Scientist: A tyrosine on one of the target's strands offers a binder both an aromatic ring and backbone hydrogen bonding. The target is a bacterial DUF5615 domain-containing protein: MELKFIADVHISPLTVEGLKKSGYNIIRVTDKLSAASSDNEIIQLAYQEQAVIITQDLDFSAIIAQSGLNGPSVVSLRVAHAKPDMITRLLTTVLPLVEVELTEGAIVSIDETEYRIRKLPVKEKSKGIL

The starting design is a 92-residue minibinder: NNPGDFSMSLALVLLLIAIADEWIARGGDDAWLRRNVRAYFGRFESSRQAREFHRRAHGVRRRTRDPGLKRFYRRFLELWGEELREDERRNQ

Modelled complex:
């Protein structure tokens, strides 16, 4: 029923705290995995936990899009110079707007112009990594 | 098929945040909110986009725990519904 989230190392601890205070079920990757963990290990954890990955880079999105998998879902933030409290407000506004898609499997990209939703699996794919 | 290709500009998301924050700072001024909901509605590209936003924004209200923001979304969505009905009448 309620989505679970995993924030990668690029997401500020202050943003994670803000989301927790807003009632989100979220952990940082380093709560469960070594800081040296690969992107694939993080994707595997998110898949096993049925969790959405929140990240500030494109690497997770690219791997998952190329994998042909139905998940995990990813929220990718490409918003320059945003402070942690603004990122928290963006997420608490956008995440509910796209909750159904995140539950079903999607890549949600947020940048300076718009947010976009890509349903998983992505048609142009490589073999699954997971 | 891309049923999840709904999009909304970041500028519209930021404006929604700003409207919410200002409404709360004004102590819930209803007349101010009515004017700003109408202006915000006018920024949408189509009636279809406005209807889709309305449907999705109920989720925002349900997930919001901050009491002030929850009151904002409840009233905002009531006023948005009024704008949608007015828009439909104008286009029939």
């Amino acid at each position: 029923m309620e989505l679970k989230f995993i924030a990668d190392v690029h997401i500020s601890p202050l943003t994670v705290e803000g989301l927790k205070k807003s009632g989100y079920n979220i952990i940082r990757v380093t709560d469960k995995l070594s800081a040296a963990s690969s992107d694939n290990e993080i994707i595997q954890l998110a898949y096993q936990e049925q969790a959405v990955i929140i990240t500030q880079d494109l690497d997770f999105s690219a791997i998952i899009a190329q994998s042909g998998l139905n998940g995990p879902s990813v929220v990718s933030l490409r918003v320059a110079h945003a402070k942690p409290d603004m990122i928290t407000r963006l997420l608490t506004t956008v995440l509910p707007l796209v909750e159904v898609e995140l539950t079903e499997g999607a890549i949600v990209s947020i940048d300076e112009t718009e947010y976009r939703i890509r349903k998983l699996p992505v048609k142009e794919k490589s073999k699954g990594i997971l | 098929n891309n049923p999840g290709d709904f999009s909304m500009s970041l500028a519209l998301v930021l404006l929604l945040i700003a409207i919410a924050d200002e409404w709360i700072a004004r102590g819930g001024d209803d007349a101010w909110l009515r004017r700003n909901v109408r202006a915000y509605f006018g920024r949408f590209e189509s009636s279809r986009q406005a209807r889709e936003f309305h449907r999705r924004a109920h989720g925002v209200r349900r997930r919001t725990r901050d009491p002030g923001l929850k009151r904002f979304y409840r009233r905002f969505l009531e006023l948005w519904g009024e704008e949608l009905r007015e828009d439909e009448r104008r286009n029939q």

How do they meet?

Colleague: Every structure and every effect on binding here is computed, not measured. The binder's opening loop runs along that tyrosine, target Tyr115. Its first helix lies against target Arg89, Leu90, Thr93 and Val94, and its third covers target Pro96 and Leu97. Each candidate is compared with the incumbent, the best design so far.

Scientist: Is binding better after Asn1His/Asp21Glu/Arg63Lys, or not?

Colleague: It's predicted to be far worse, with no reliable bound arrangement. Binder Asp21 normally forms a salt bridge with target Arg89, and binder Arg63 rests on target Pro96. Both replacements keep their charge, so reach or shape may matter, though histidine could contribute too.

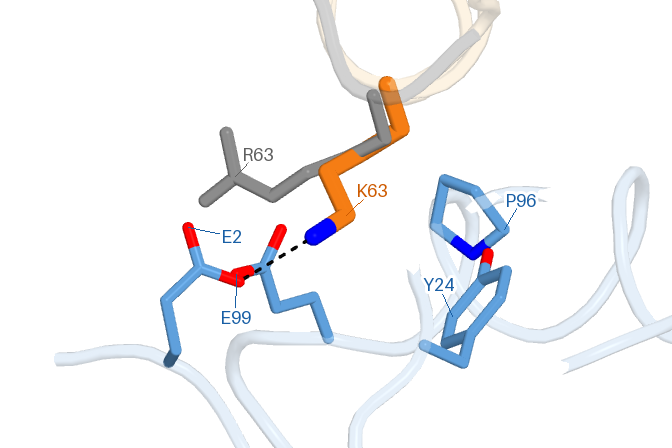
Arg63Lys near target Pro96 and Glu99, with the old side chain gray, the new one orange and target residues blue. Only one of the repeated predictions is pictured each time, with dashes for its possible hydrogen bonds; some don't hold up in repeat predictions, and the text doesn't count them.

Scientist: What is the impact of Ala20Gly/Gly59Lys/Val60Ala?

Colleague: Predicted binding strength decreases sharply, and the binder's placement becomes uncertain. Alanine offers less than binder Val60 for covering target Pro96 and Leu97, and glycine may loosen the first helix.

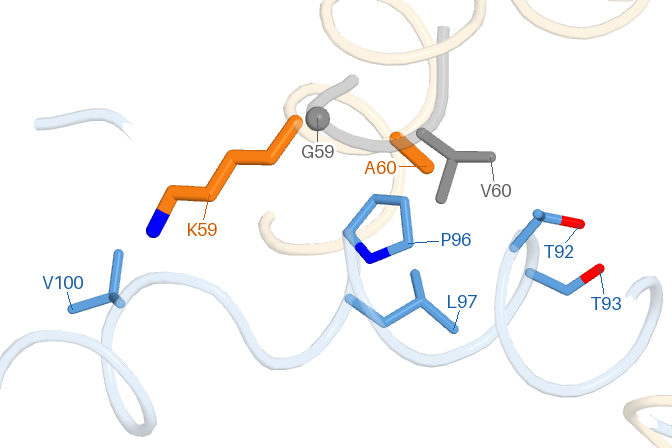
Val60Ala and Gly59Lys near target Pro96 and Leu97.

Scientist: How does Met8Ile/Tyr73Phe change affinity?

Colleague: It probably lowers it, going by the prediction. Binder Ile8 still touches target Tyr115 but lacks methionine's backbone hydrogen bond to it, a plausible cost. Binder position 73 also loses a faint contact with target Thr93.

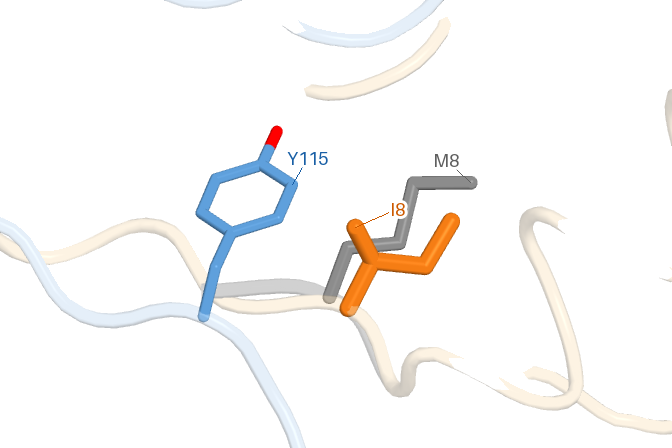
Met8Ile beside target Tyr115.

Scientist: What happens with Met8Val/Leu10Lys/Asp21Gln?

Colleague: Predicted affinity falls steeply, leaving no dependable pose. Binder Leu10 ordinarily lies against target Glu112 and bonds through its backbone to target Thr113. This candidate alters both that residue and Tyr115's partner, and removes the charge facing target Arg89, so the blame can't be divided.

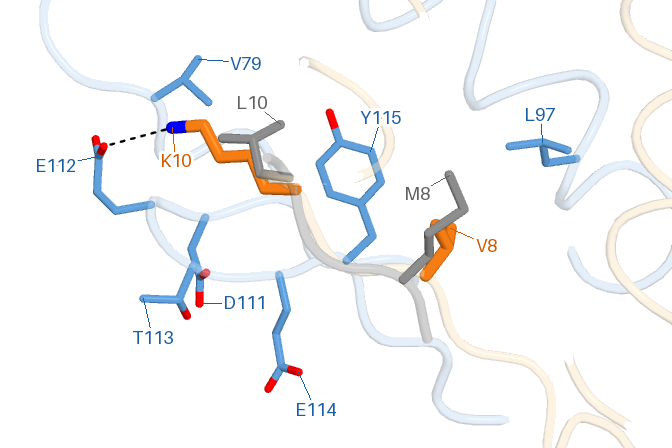
Leu10Lys and Met8Val near target Glu112, Thr113 and Tyr115.

Scientist: Is binding better after Asp5Glu/Met8Tyr/Ala57Leu?

Colleague: Better, yes, as modelled, and this becomes the incumbent. Binder Tyr8 keeps the backbone bond and spans target Tyr115 and Ile117. The longer binder Glu5 forms a salt bridge with target Arg116 and leans on target Arg118. Binder Phe6 trades its contact with Tyr115 for a backbone bond to Ile117, while binder Leu57 only grazes target Leu97 and binder Phe53 eases off it. Fuller pairing along the strand may explain the gain.

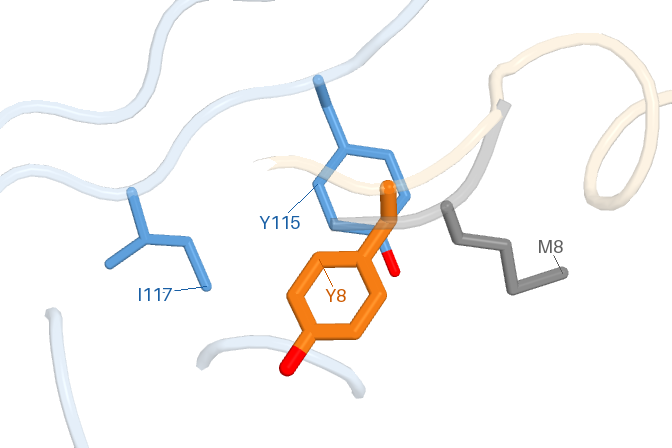
Met8Tyr beside target Tyr115 and Ile117.

Scientist: From there, what is the impact of Glu5Lys/Ile17Phe?

Colleague: Computed binding strength decreases greatly, and no convincing complex forms. Lysine puts positive charge by target Arg116 and Arg118, while phenylalanine may be too bulky where binder Ile17 meets target Arg89.

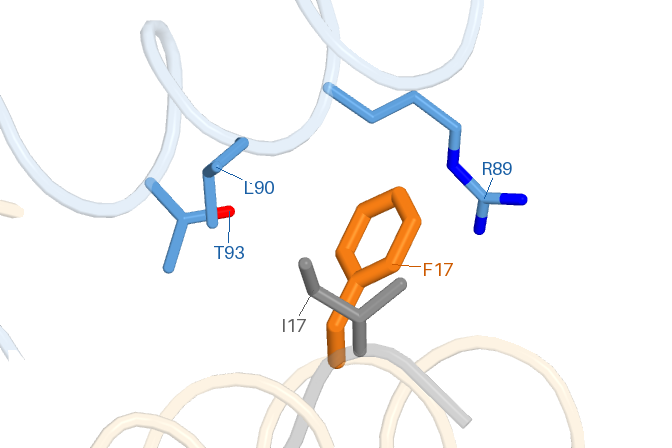
Ile17Phe near target Arg89, Leu90 and Thr93.

Scientist: How does Glu5Gln/Arg65Asn change affinity?

Colleague: Probably lowers it, in the model. Binder Gln5 hydrogen-bonds to target Arg118, but the salt bridge goes, as does binder Tyr8's contact with target Ile117. Binder Asn65 bonds to target Ser22's backbone where arginine touched target Gly23. The new bonds apparently don't compensate.

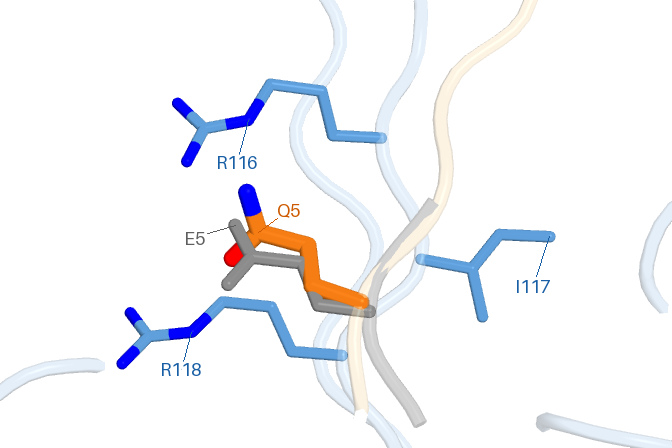
Glu5Gln near target Arg116, Ile117 and Arg118.

Scientist: What happens with Glu5Lys/Tyr73Phe?

Colleague: Expected affinity falls a long way, with no trustworthy pose. Both candidates with binder Lys5 fare this way, which suggests repulsion from the target's arginines, although neither tests lysine alone.

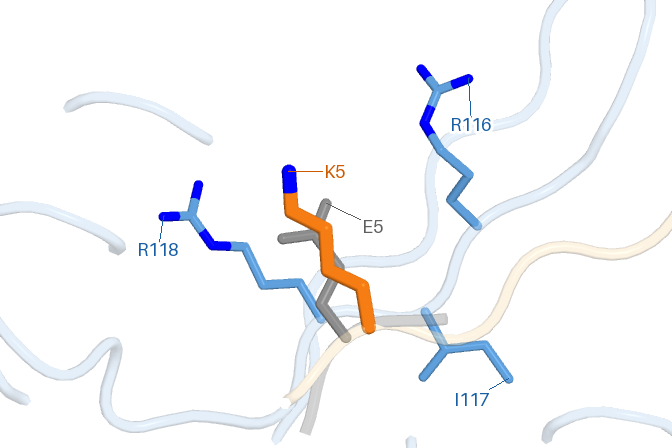
Glu5Lys near target Arg116 and Arg118.

Scientist: Is binding better after Tyr8Met/Leu10Val, or not?

Colleague: Far worse, by prediction. Binder Val10 keeps the backbone bond to target Thr113 but no longer reaches target Leu90. Binder Met8 touches only target Tyr115, without the backbone bond, and binder Glu5 and Phe6 let go of the strand. The smaller side chains seem to hold the loop less well.

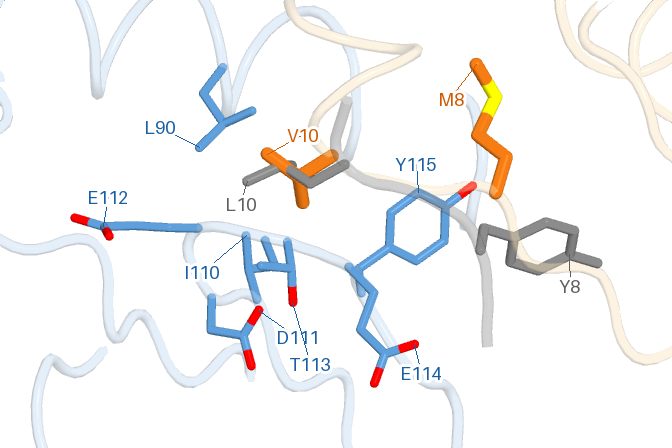
Leu10Val and Tyr8Met near target Leu90, Thr113 and Tyr115.

Scientist: What is the impact of Ser7Tyr/Leu10Gly?

Colleague: Predicted binding strength decreases markedly. Binder Gly10 loses leucine's packing and its backbone bond to target Thr113. Binder Tyr7 finds no stable partner, whereas serine hydrogen-bonded to target Glu114. Binder Glu5 and Phe6 again lose their hold.

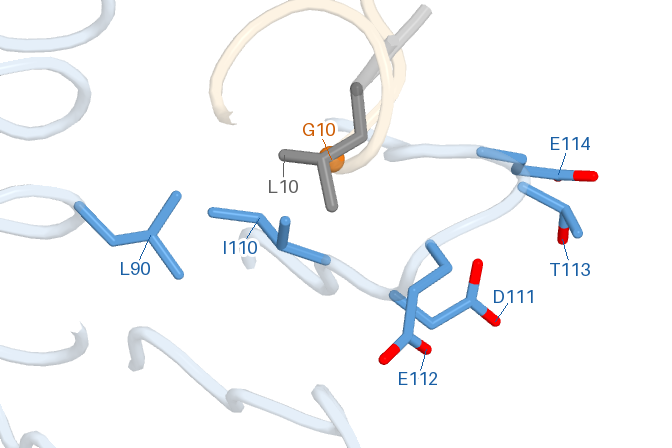
Leu10Gly near target Leu90, Glu112 and Thr113.

Scientist: How does Ser7Tyr/Gly59Arg change affinity?

Colleague: Probably raises it, the prediction says, making this the incumbent. Binder Gly59 hardly met the target, but arginine hydrogen-bonds to the backbone of target Pro96 and Leu97 and lies against Pro96 and Glu99. Arginine suits exposed carbonyls near an acidic residue. Binder Tyr7 only brushes target Tyr115, so arginine is the likelier contributor. Tyr7's presence here also points to Gly10 as the previous candidate's trouble.

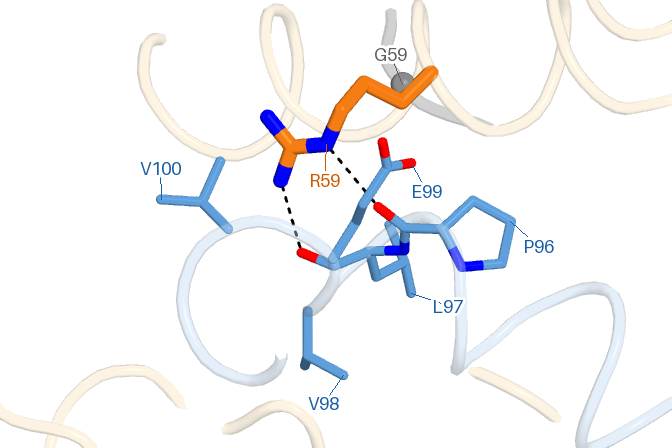
Gly59Arg near target Pro96, Leu97 and Glu99.

Scientist: What happens when Leu10Lys/Val13Glu/Val60Ala is introduced into that design?

Colleague: Modelled affinity falls drastically, and the pose is unresolved. In the incumbent, binder Leu10 nestles against target Val79, Leu90 and Ile110, and binder Val13 against target Thr93, Val94 and Tyr115. Burying charges there is probably costly, and Ala60 offers less cover for target Pro96.

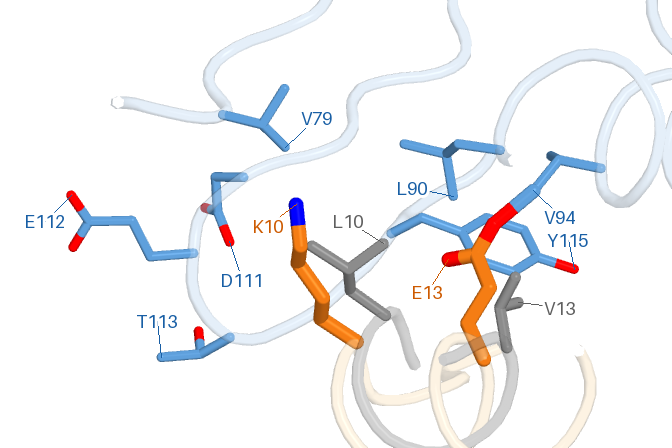
Leu10Lys and Val13Glu near target Val79, Leu90, Val94 and Tyr115.

Scientist: Is binding better after Leu10Ser/Arg56Val?

Colleague: No, it's predicted to be much worse, with no clear docking. Serine is small and polar for leucine's greasy pocket. Valine can replace neither binder Arg56's salt bridge with target Glu101 nor its hydrogen bond to target Leu97's backbone.

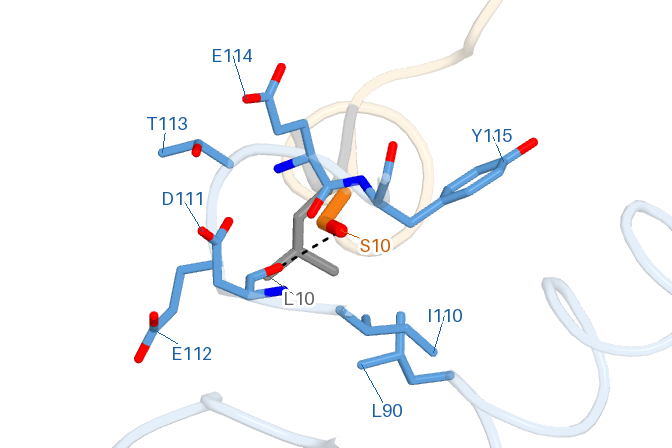
Leu10Ser near target Leu90, Ile110 and Thr113.

Scientist: What is the impact of Leu10Trp/Ala11Arg?

Colleague: Computed binding strength decreases sharply. Binder Trp10 still reaches the pocket, but bonds to target Glu112's backbone and loses the pairing with target Thr113. Binder Arg11 only skims Glu112. The large ring may push the backbone out of place.

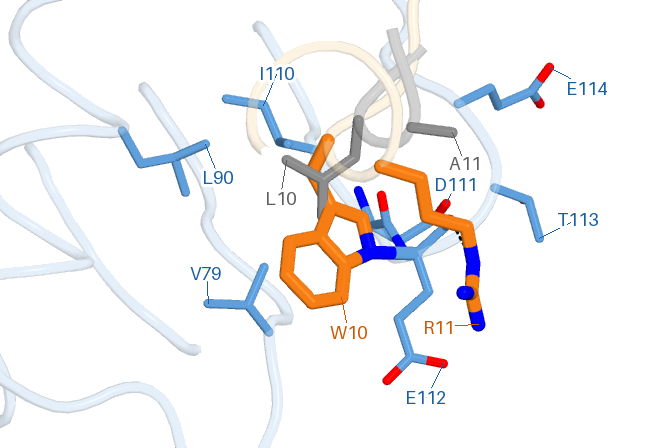
Leu10Trp and Ala11Arg near target Val79, Ile110, Glu112 and Thr113.

Scientist: How does Ser9Asp/Leu10Phe/Arg56Gln change affinity?

Colleague: Probably lowers it greatly, and no reliable complex is predicted. Phenylalanine may fit leucine's pocket poorly, aspartate brings negative charge near target Glu114, and glutamine cannot form the salt bridge with target Glu101.

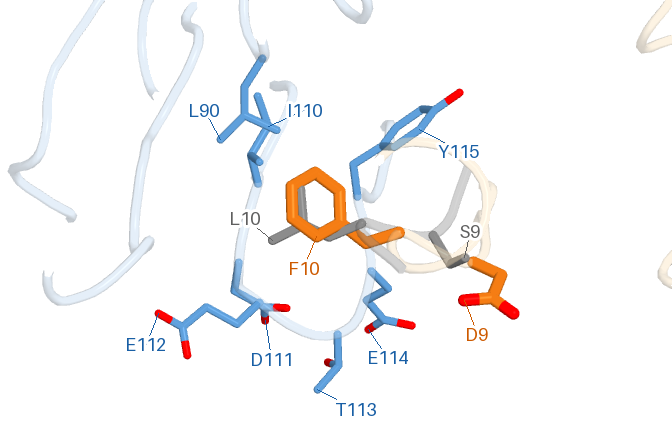
Leu10Phe and Ser9Asp near target Leu90, Thr113 and Glu114.

Scientist: What happens with Ile17Glu/Asp21Ala/Phe53Gln?

Colleague: Predicted affinity falls heavily, with no settled pose. Target Arg89 loses both binder Ile17's nonpolar surface and binder Asp21's charge, and Glu17 apparently can't stand in. Binder Phe53 was only grazing target Leu97, though it might support the binder's fold.

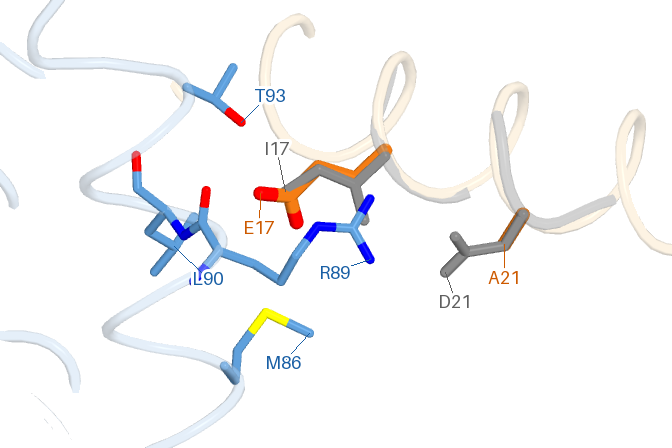
Ile17Glu and Asp21Ala, overlaid on the incumbent's pose, near target Arg89 and Leu90.

Scientist: Which design is best overall?

Colleague: The one carrying Asp5Glu/Ser7Tyr/Met8Tyr/Ala57Leu/Gly59Arg, with a confidently modelled interface and far better predicted binding than the start: NNPGEFYYSLALVLLLIAIADEWIARGGDDAWLRRNVRAYFGRFESSRQAREFHRRLHRVRRRTRDPGLKRFYRRFLELWGEELREDERRNQ

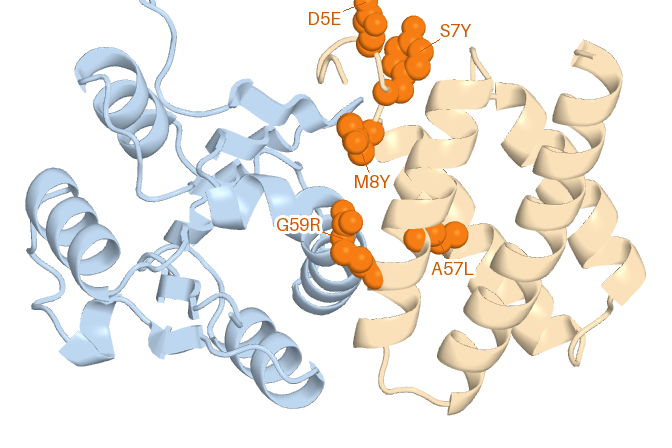
The final complex, target pale blue and binder pale orange, with side chains changed from the start as orange spheres.

Scientist: So what does this target want from a binder?

Colleague: The predictions favor backbone pairing with target Thr113 and Tyr115, supported by nonpolar side chains. That means tyrosine at binder position 8, across target Tyr115 and Ile117, and leucine at 10, against target Val79, Leu90 and Ile110. Binder Val13, Ile17 and Val60 cover the target's helical surface.

Around these, the favored charges are binder Asp21 facing target Arg89, and arginines at 56 and 59 bonding to the backbone around target Leu97, with Arg56 also reaching target Glu101. Binder Arg63 rests on target Pro96. Glutamate looks preferable at binder position 5, although it isn't among the final design's main contacts.

The predictions argue against smaller, aromatic or charged replacements for binder Leu10, charge at 13 or 17, lysine at 5, and removing the salt bridges at 21 and 56. Since every candidate combines substitutions, each single-position preference remains an inference.